The starting design is a nanobody of 123 residues, modelled against a helical face of the bacterial copper-sensing transcriptional repressor CsoR. All the structures and binding outcomes here are computer predictions, with nothing measured at the bench.

Target sequence: MPDDDHPHVAIVRRLKRAGGHLETIVEMIEKGRPCAQIAQQLQAVESAIESAKKALIHDHIGHSLEETLKASGPKGRAVLRDFRLVAKYL

Starting nanobody: EVQLVESGGGLVQPGGSLTLSCAASEFDLSWSYVAWYRQAPGKKRELVAGIKDDGSTDYMDSVKGRFTISRDNAKNSVYLQMNSLRAEDTAVYYCATITAFQDDFNPGNVYLWGQGTLVTVSS

Co-folded model of the target and the binder:
Amino acid sequence: MPDDDHPHVAIVRRLKRAGGHLETIVEMIEKGRPCAQIAQQLQAVESAIESAKKALIHDHIGHSLEETLKASGPKGRAVLRDFRLVAKYL
Amino acid sequence: EVQLVESGGGLVQPGGSLTLSCAASEFDLSWSYVAWYRQAPGKKRELVAGIKDDGSTDYMDSVKGRFTISRDNAKNSVYLQMNSLRAEDTAVYYCATITAFQDDFNPGNVYLWGQGTLVTVSS
Repeated sequence: MPDDDHPHVAIVRRLKRAGGHLETIVEMIEKGRPCAQIAQQLQAVESAIESAKKALIHDHIGHSLEETLKASGPKGRAVLRDFRLVAKYL
Repeated sequence: EVQLVESGGGLVQPGGSLTLSCAASEFDLSWSYVAWYRQAPGKKRELVAGIKDDGSTDYMDSVKGRFTISRDNAKNSVYLQMNSLRAEDTAVYYCATITAFQDDFNPGNVYLWGQGTLVTVSS
């Protein structure tokens, strides 16, 4: 299977989709669109960003586990420290 | 202004063809899910065709094989090629974008509608 479908490609696409929607929301606020409509759309952007964040962290966890299984000693400990630093954003 | 602008509607005979265009103003359409909906008088607005940012498409059954949705990100535009038009295809056609999170083309998930372009199919 080609690596062209790297999980980061999908994550970047989701973030770019969220960015475009957010730009539209800014314009809607400036034009005085109803608050309830804006809040609903902000929630959708927030959910999209959260989904991308979780996917990024999940991918990092997978790579960290693989490196830990291959590494020993100080390299293995460094990988575990990096995992702990990232986990706080879950 | 941030908007979607449809063009290409008109009067055509049964069996004819039209190409509808949808251009985004002041935002990048490349990453959006975009769909065409239509509304005939007295009917609910219904999905015709949708296209995701990766180019994958979805069509209502009655238009499969006759209509083709496509995107051209360099022109910040989405197109609906309509062939073998029938009288029941007469409607106002709307271009729309789907919210950033939802992965379907439910019209309740639209956050930006175009103004619409009228397509009339009659003898």

Residues are numbered sequentially along each chain, not by an antibody scheme. The nanobody's CDR3 loop lies across the target's Arg17 and His21 and reaches over to its Ala44, Ser47 and Ala48. CDR1 rests against the target's Lys16 and Arg17, while CDR2 pairs with its Arg13. Each design below is made from the best one so far, which we call the template.

Does changing tyrosine 33 to glutamate, aspartate 54 to tryptophan and tyrosine 111 to threonine weaken binding?

Result: Yes, it is predicted to. In the template, Tyr33 lies against the target's Arg17 and hydrogen bonds to it, Asp54 grazes its Arg13, and Tyr111 covers its His21, Thr24 and Gln41. The edited nanobody cannot be placed reliably. Losing the tyrosine rings is a plausible cause, but we cannot separate the edits.

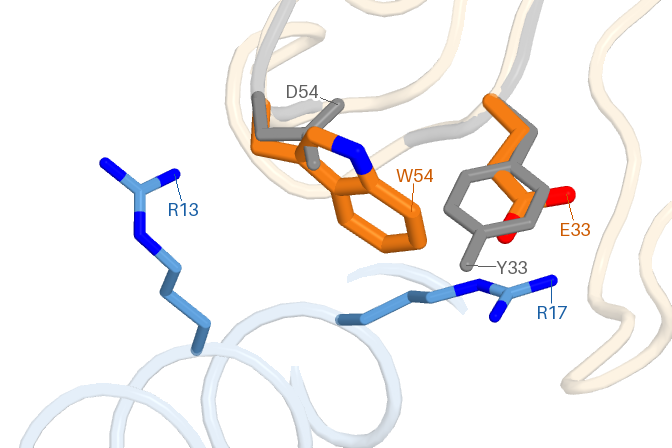
Aspartate 54 to tryptophan and tyrosine 33 to glutamate, overlaid on the template's pose near the target's Arg13 and Arg17, with old side chains gray, new ones orange and target residues blue. Throughout, dashed lines are the polar contacts of just the one model drawn; the description keeps to bonds found in a majority of the models.

Are aspartate 53 to glutamine, alanine 100 to glutamine and phenylalanine 101 to tyrosine tolerated without loss of affinity?

Result: No, much of the predicted affinity is lost. The template's Asp53 forms a salt bridge with the target's Arg13. Its Ala100 tucks against target residues Arg17, Ala18 and His21, and its Phe101 rests on the target's Ala44, Ser47 and Ala48. No dependable pose emerges, and either the missing charge or the added bulk could be responsible.

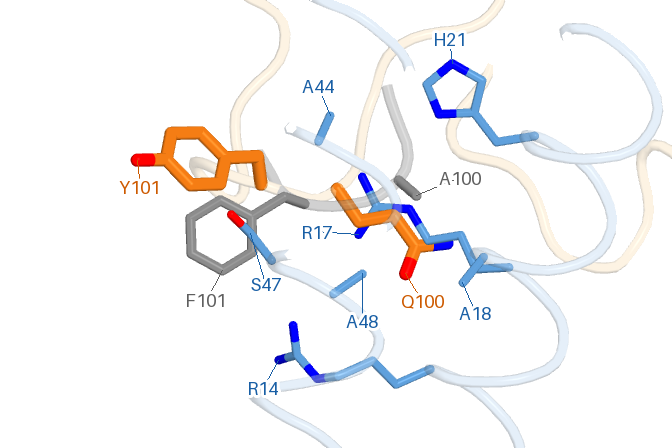
Alanine 100 to glutamine and phenylalanine 101 to tyrosine, overlaid on the template's pose beside the target's Arg17, His21, Ala44 and Ala48.

If we change tyrosine 111 to serine, do we lose affinity?

Result: Yes, predicted affinity falls. The ring of Tyr111, in CDR3, spans the target's His21, Thr24 and Gln41. Serine keeps a hydroxyl but is probably too short to cover that surface, and the nanobody's placement becomes uncertain.

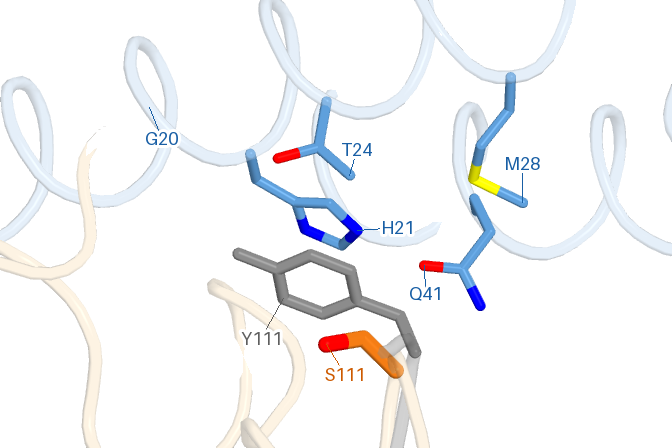
Tyrosine 111 to serine, with the target's His21, Thr24 and Gln41.

Does changing tyrosine 33 to proline, alanine 100 to leucine and glycine 108 to aspartate weaken binding?

Result: Yes, modelled binding is far weaker. Proline removes the ring that lies on the target's Arg17, and leucine adds bulk where alanine meets the target's Ala18 and His21. The binder's Gly108 has no lasting contact to lose, though it might help shape CDR3. Without a trustworthy pose, these remain possible contributions to a shared outcome.

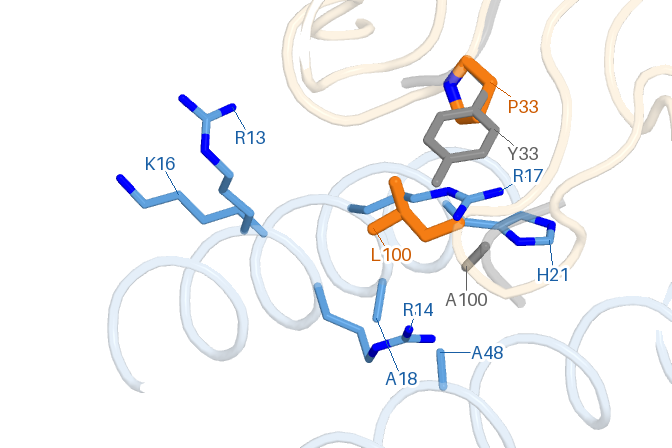
Alanine 100 to leucine and tyrosine 33 to proline, overlaid on the template's pose around the target's Arg17, Ala18 and His21.

Is tyrosine 33 to arginine tolerated without loss of affinity?

Result: No, the prediction is that affinity is lost. This CDR1 tyrosine offers the target's Arg17 a flat surface and a hydrogen bond. The new design has no settled pose, but arginine would put a positive charge beside another, so repulsion and the missing ring are reasonable suspects.

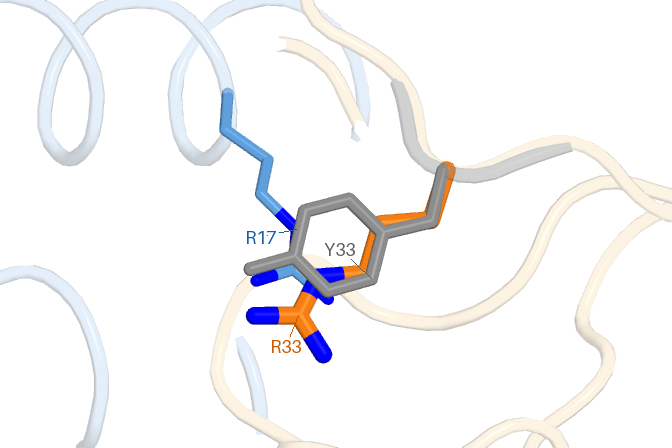
Tyrosine 33 to arginine, overlaid on the template's pose next to the target's Arg17.

If we change aspartate 53 to glutamine on its own, do we lose affinity?

Result: Yes, computed affinity drops. Glutamine is neutral and cannot reproduce the salt bridge from Asp53 to the target's Arg13, and the way the nanobody docks is no longer clear. This suggests that the charge in CDR2 helps hold the template in place.

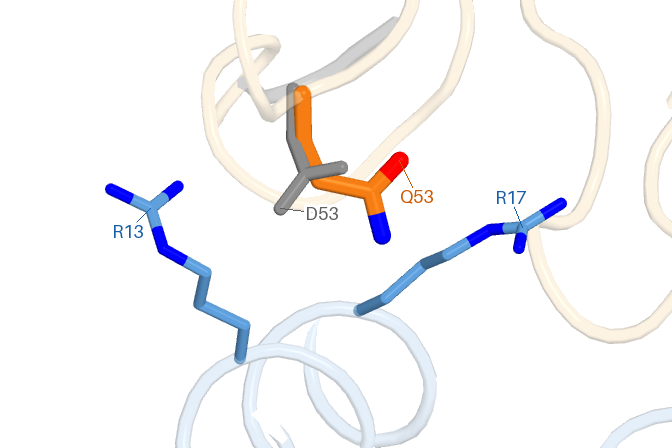
Aspartate 53 to glutamine, overlaid on the template's pose with the target's Arg13 and Arg17.

Does changing tryptophan 31 to methionine weaken binding?

Result: Yes, and the predicted loss is large. Trp31 in CDR1 leans on the target's Lys16 and Arg17, whose long side chains suit a broad aromatic face. Methionine is hydrophobic too, but narrow and flexible. It yields no reliable pose, which hints that the ring itself matters.

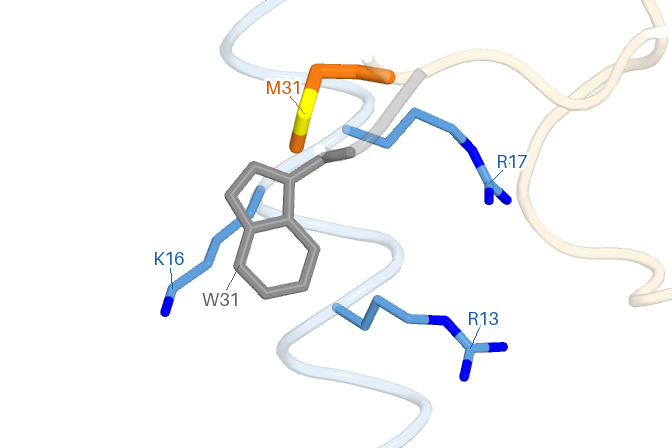
Tryptophan 31 to methionine, with the target's Arg13, Lys16 and Arg17.

Is isoleucine 98 to aspartate tolerated without loss of affinity?

Result: No, predicted affinity falls steeply. The binder's Ile98 only brushes the target's Arg17, and the edited design cannot be placed with confidence, so the contacts explain little. Isoleucine may support the base of CDR3 in a way that a small charged residue cannot.

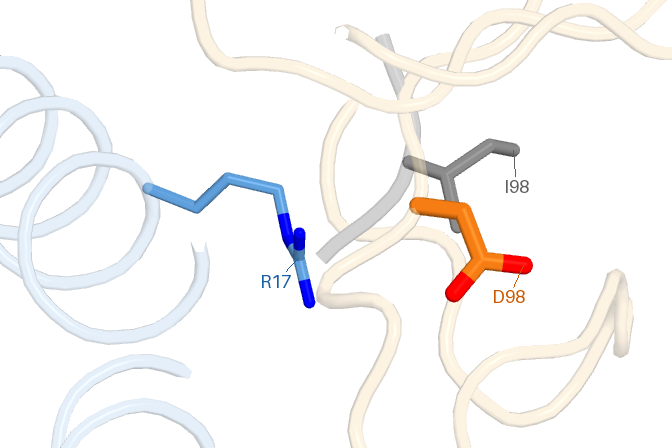
Isoleucine 98 to aspartate, beside the target's Arg17.

If we change phenylalanine 27 to proline, tyrosine 33 to asparagine and alanine 100 to glycine, do we lose affinity?

Result: Yes, we are predicted to lose a great deal. The template's Phe27 just skims the target's Thr24, while its Tyr33 and Ala100 both press on the target's Arg17. The edits remove packing surface, and proline and glycine could also reshape the loops. No convincing pose remains, and no single edit can be blamed.

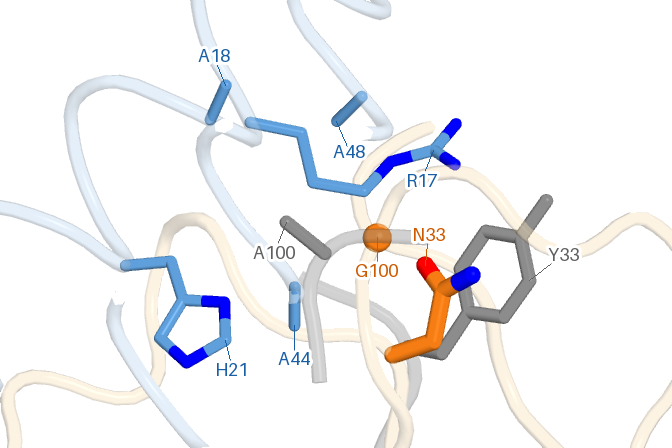
Alanine 100 to glycine and tyrosine 33 to asparagine, with the target's Arg17, Ala18 and His21.

Does changing phenylalanine 101 to aspartate weaken binding?

Result: No, it greatly strengthens predicted binding, and this design becomes the template. Asp101 sits on the same target residues as the phenylalanine, Ala44, Ser47 and Ala48, so its own contacts do not explain the gain.

Its neighbours do shift. The binder's Tyr33 and the backbone of its Ala100 give up hydrogen bonds to the target's Arg17. In the new template that backbone bonds to the target's Arg14, and the binder's Asp103 forms salt bridges with Arg14 as well as Arg17. A likely reading is that a smaller, acidic residue helps CDR3 settle against this arginine-rich face.

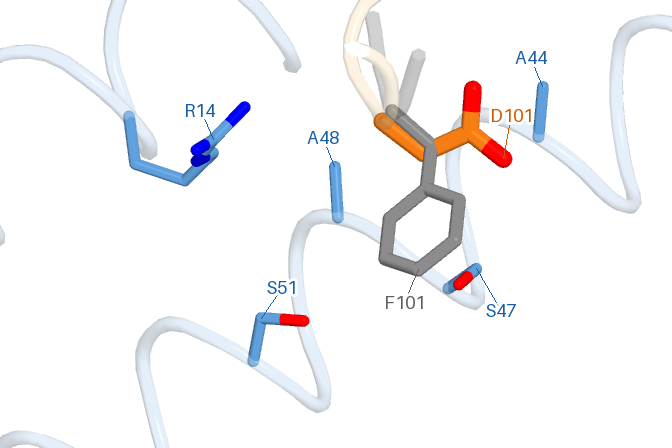
Phenylalanine 101 to aspartate, with the target's Arg14, Ala44, Ser47 and Ala48.

Is isoleucine 98 to threonine tolerated without loss of affinity?

Result: No, modelled affinity declines. Thr98 makes hydrogen bonds to the target's Arg17, including through its backbone, where isoleucine hardly makes contact. The new bonds do not account for a loss. As with aspartate, a polar side chain may give the loop poorer support.

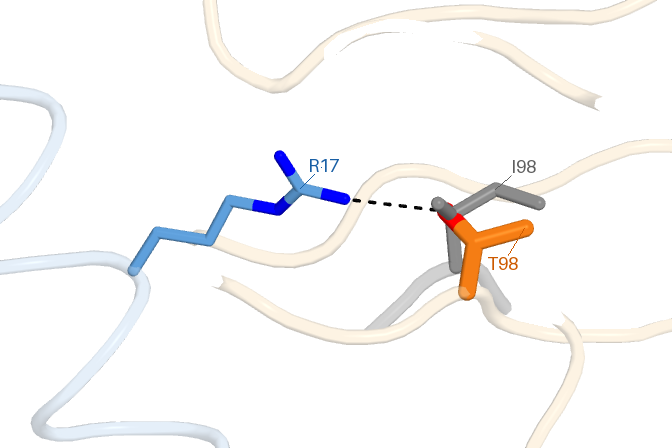
Isoleucine 98 to threonine, beside the target's Arg17.

If we change threonine 99 to alanine, alanine 100 to proline and aspartate 103 to asparagine, do we lose affinity?

Result: Yes, expected affinity falls sharply. The template's Thr99 bonds through its backbone to the target's Arg17, and its Ala100 does likewise to the target's Arg14 and His21. Proline has no backbone NH to donate, and asparagine lacks the charge with which Asp103 holds those arginines. Any of the edits could contribute, and the resulting pose is too uncertain to read.

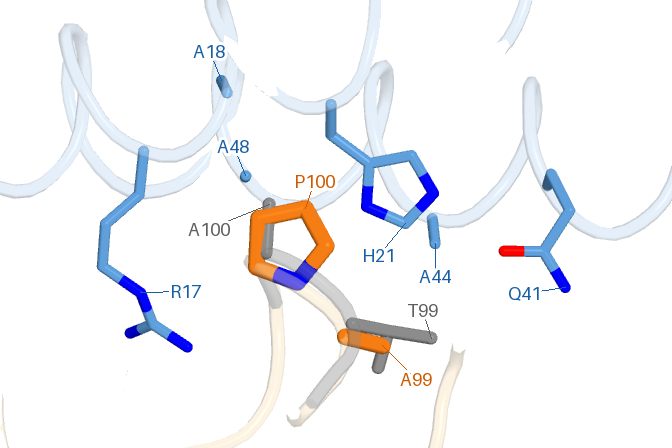
Alanine 100 to proline and threonine 99 to alanine, with the target's Arg17, Ala18, His21 and Ala44.

Does changing tryptophan 31 to tyrosine, serine 32 to glutamate and threonine 99 to serine weaken binding?

Result: No, binding is predicted to strengthen, and all three edits pass into the template. Tyr31 keeps an aromatic ring on the target's Lys16. Glu32 lightly meets the target's Arg17, Gly20 and His21, where serine has no consistent contact. Ser99 retains the backbone bond to Arg17 but gives up threonine's packing against the target's His21 and Ala44.

Elsewhere, the binder's Val2 and Ile98 gain backbone hydrogen bonds to the target's Glu27 and Arg17, respectively. The salt bridge from binder Glu26 to target Lys31 disappears, as does packing against the target's Arg13 by Asp54 and against its Gln41 by Tyr111. The gain belongs to the edits as a group.

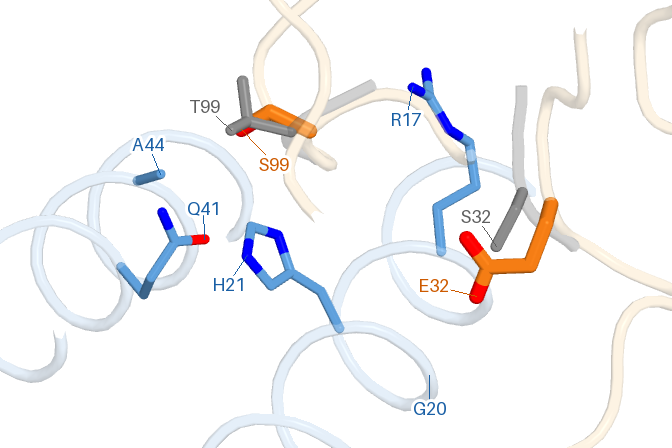
Threonine 99 to serine and serine 32 to glutamate, with the target's Arg17, Gly20, His21 and Ala44.

Is phenylalanine 27 to lysine tolerated without loss of affinity?

Result: Yes, and predicted affinity even improves, so Lys27 joins the template. The CDR1 phenylalanine only grazes the target's Glu23 and Thr24. Lysine hydrogen bonds to that threonine and to the backbone of the target's Gly20. A long side chain tipped with a donor seems to suit this polar patch better than a ring does.

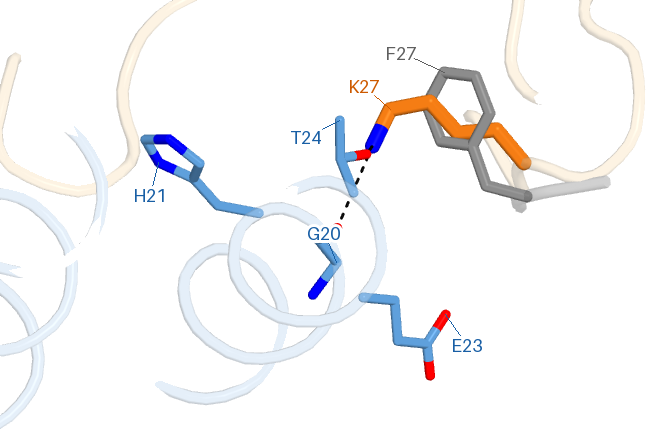
Phenylalanine 27 to lysine, with the target's Gly20, Glu23 and Thr24.

If we change tyrosine 31 to aspartate, tyrosine 33 to leucine and aspartate 101 to glycine, do we lose affinity?

Result: Yes, computed affinity falls a long way. Asp31 still meets the target's Lys16 and Leu33 its Arg17, but neither is aromatic. Gly101 is left with only glancing contacts to the target's Arg17 and Ala48. The binder's Asp53 also loses its salt bridge, and its Ala100 loses both the bond to the target's Arg14 and the packing against Arg17. The damage is widespread and cannot be assigned to one edit.

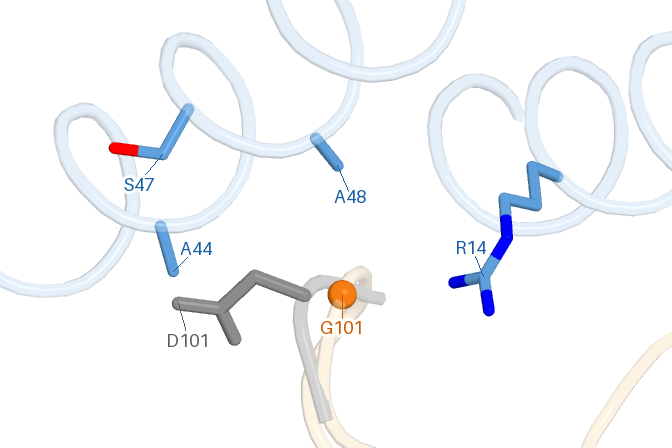
Aspartate 101 to glycine, with the target's Arg14, Ala44, Ser47 and Ala48.

Does changing tyrosine 31 to phenylalanine weaken binding?

Result: No, predicted binding looks about the same, and the template keeps its tyrosine. Phe31 still lies against the target's Lys16 but cannot hydrogen bond to it, and the backbone bond from binder Ile98 to target Arg17 also goes. The ring appears to matter more here than the hydroxyl.

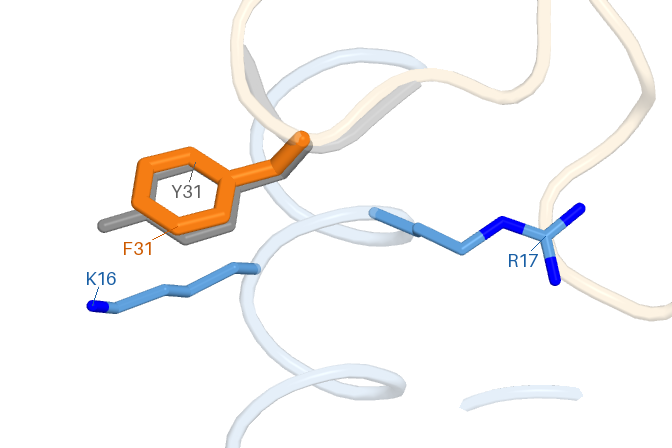
Tyrosine 31 to phenylalanine, with the target's Lys16 and Arg17.

Is alanine 100 to methionine tolerated without loss of affinity?

Result: No, a large loss is predicted. Met100 keeps alanine's contacts and also reaches the target's Arg14 and Ala48, while the binder's Tyr31 picks up the target's Arg13 and Arg17. But the binder's Asp101 comes away from the target's Ser47 and Ala48, and its Asp103 loses the salt bridge with Arg17. The longer side chain probably wedges its acidic neighbours out of position.

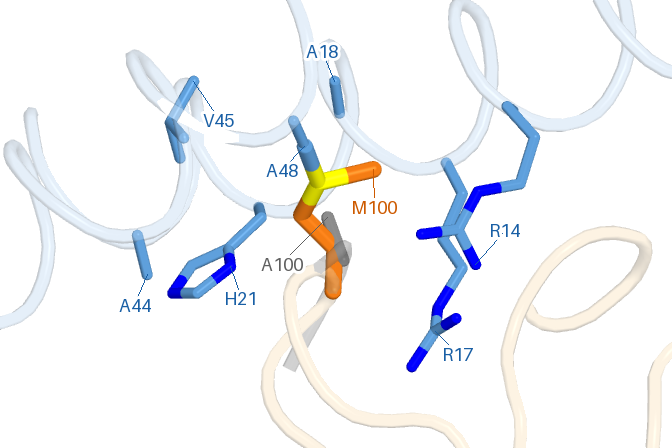
Alanine 100 to methionine, among the target's Arg14, Arg17, Ala18, His21 and Ala48.

If we change tyrosine 33 to histidine, do we lose affinity?

Result: No, modelled affinity is roughly kept, and the template stays as it is. His33 preserves the packing against the target's Arg17 and adds a hydrogen bond to it, while the binder's Asp53 loses its salt bridge with the target's Arg13. These changes may offset each other, and a smaller aromatic ring seems adequate.

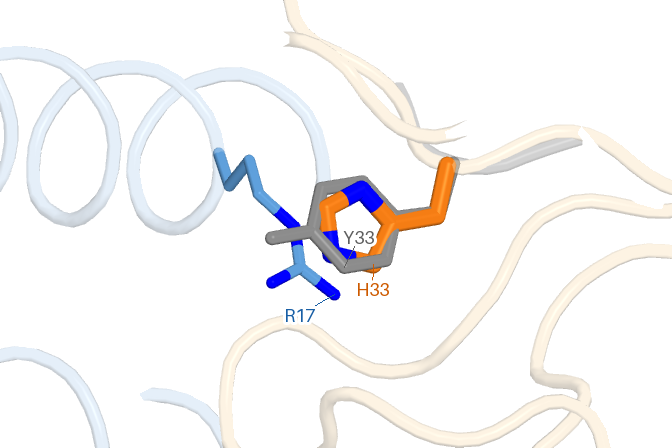
Tyrosine 33 to histidine, against the target's Arg17.

Does changing isoleucine 98 to tryptophan weaken binding?

Result: Yes, predicted binding is much weaker. The template's Ile98 has a backbone hydrogen bond to the target's Arg17, whereas Trp98 scarcely reaches it. That bond also vanishes in the Phe31 design at little cost, so it is unlikely to be the whole explanation. Taken with aspartate and threonine, this suggests that the loop needs both isoleucine's hydrophobicity and its moderate size.

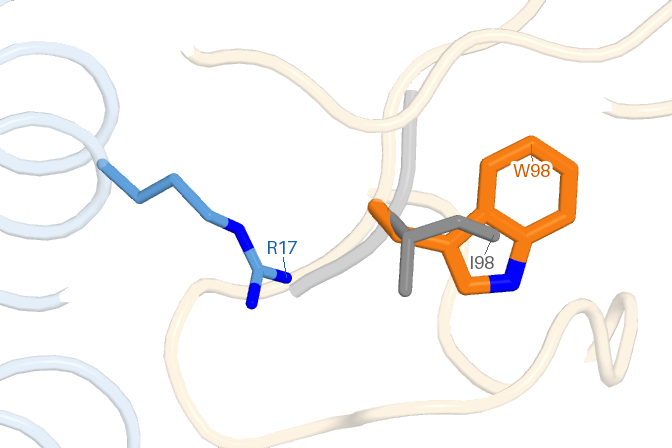
Isoleucine 98 to tryptophan, beside the target's Arg17.

The best design overall is the template that carries phenylalanine 27 to lysine, tryptophan 31 to tyrosine, serine 32 to glutamate, threonine 99 to serine and phenylalanine 101 to aspartate. It is predicted to bind far better than the starting design, and its interface is modelled with confidence.

Final nanobody: EVQLVESGGGLVQPGGSLTLSCAASEKDLSYEYVAWYRQAPGKKRELVAGIKDDGSTDYMDSVKGRFTISRDNAKNSVYLQMNSLRAEDTAVYYCATISADQDDFNPGNVYLWGQGTLVTVSS

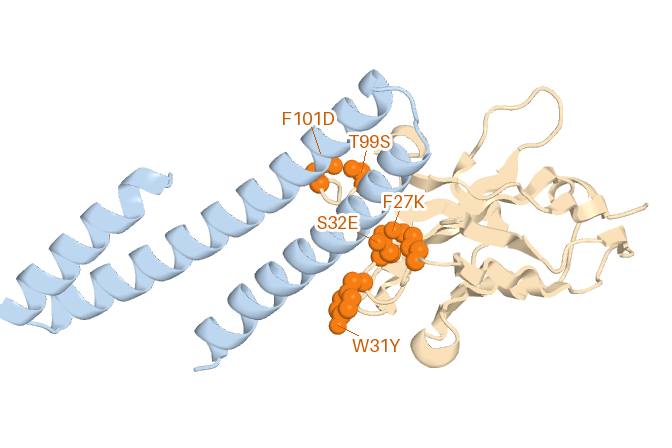
The final complex, with the target pale blue, the nanobody pale orange and the side chains that differ from the start as orange spheres.

Against this face of CsoR, the predictions favor a binder that meets the target's arginines with well-placed acids and backbone hydrogen bonds. CDR3 carries the core, with its backbone gripping the target's Arg14, Arg17 and His21 and its Asp103 pairing with those arginines. The loop does best with a small alanine at position 100, isoleucine at 98 and aspartate at 101, the single edit with the largest predicted gain.

Around that core, the predictions favor aromatic rings at binder positions 31 and 33, facing the target's Lys16 and Arg17, with some freedom in which ring. They also favor the binder's Tyr111 over the target's His21 and Thr24, its Lys27 donating to the target's Gly20 and Thr24, and its Asp53 opposite the target's Arg13. On the binder, the things to avoid are bulk at 100, polar or oversized residues at 98, a positive charge at 33 and the loss of the ring at 31 or 111. Extra contacts alone are a poor guide, since a design can gain them and still lose predicted affinity.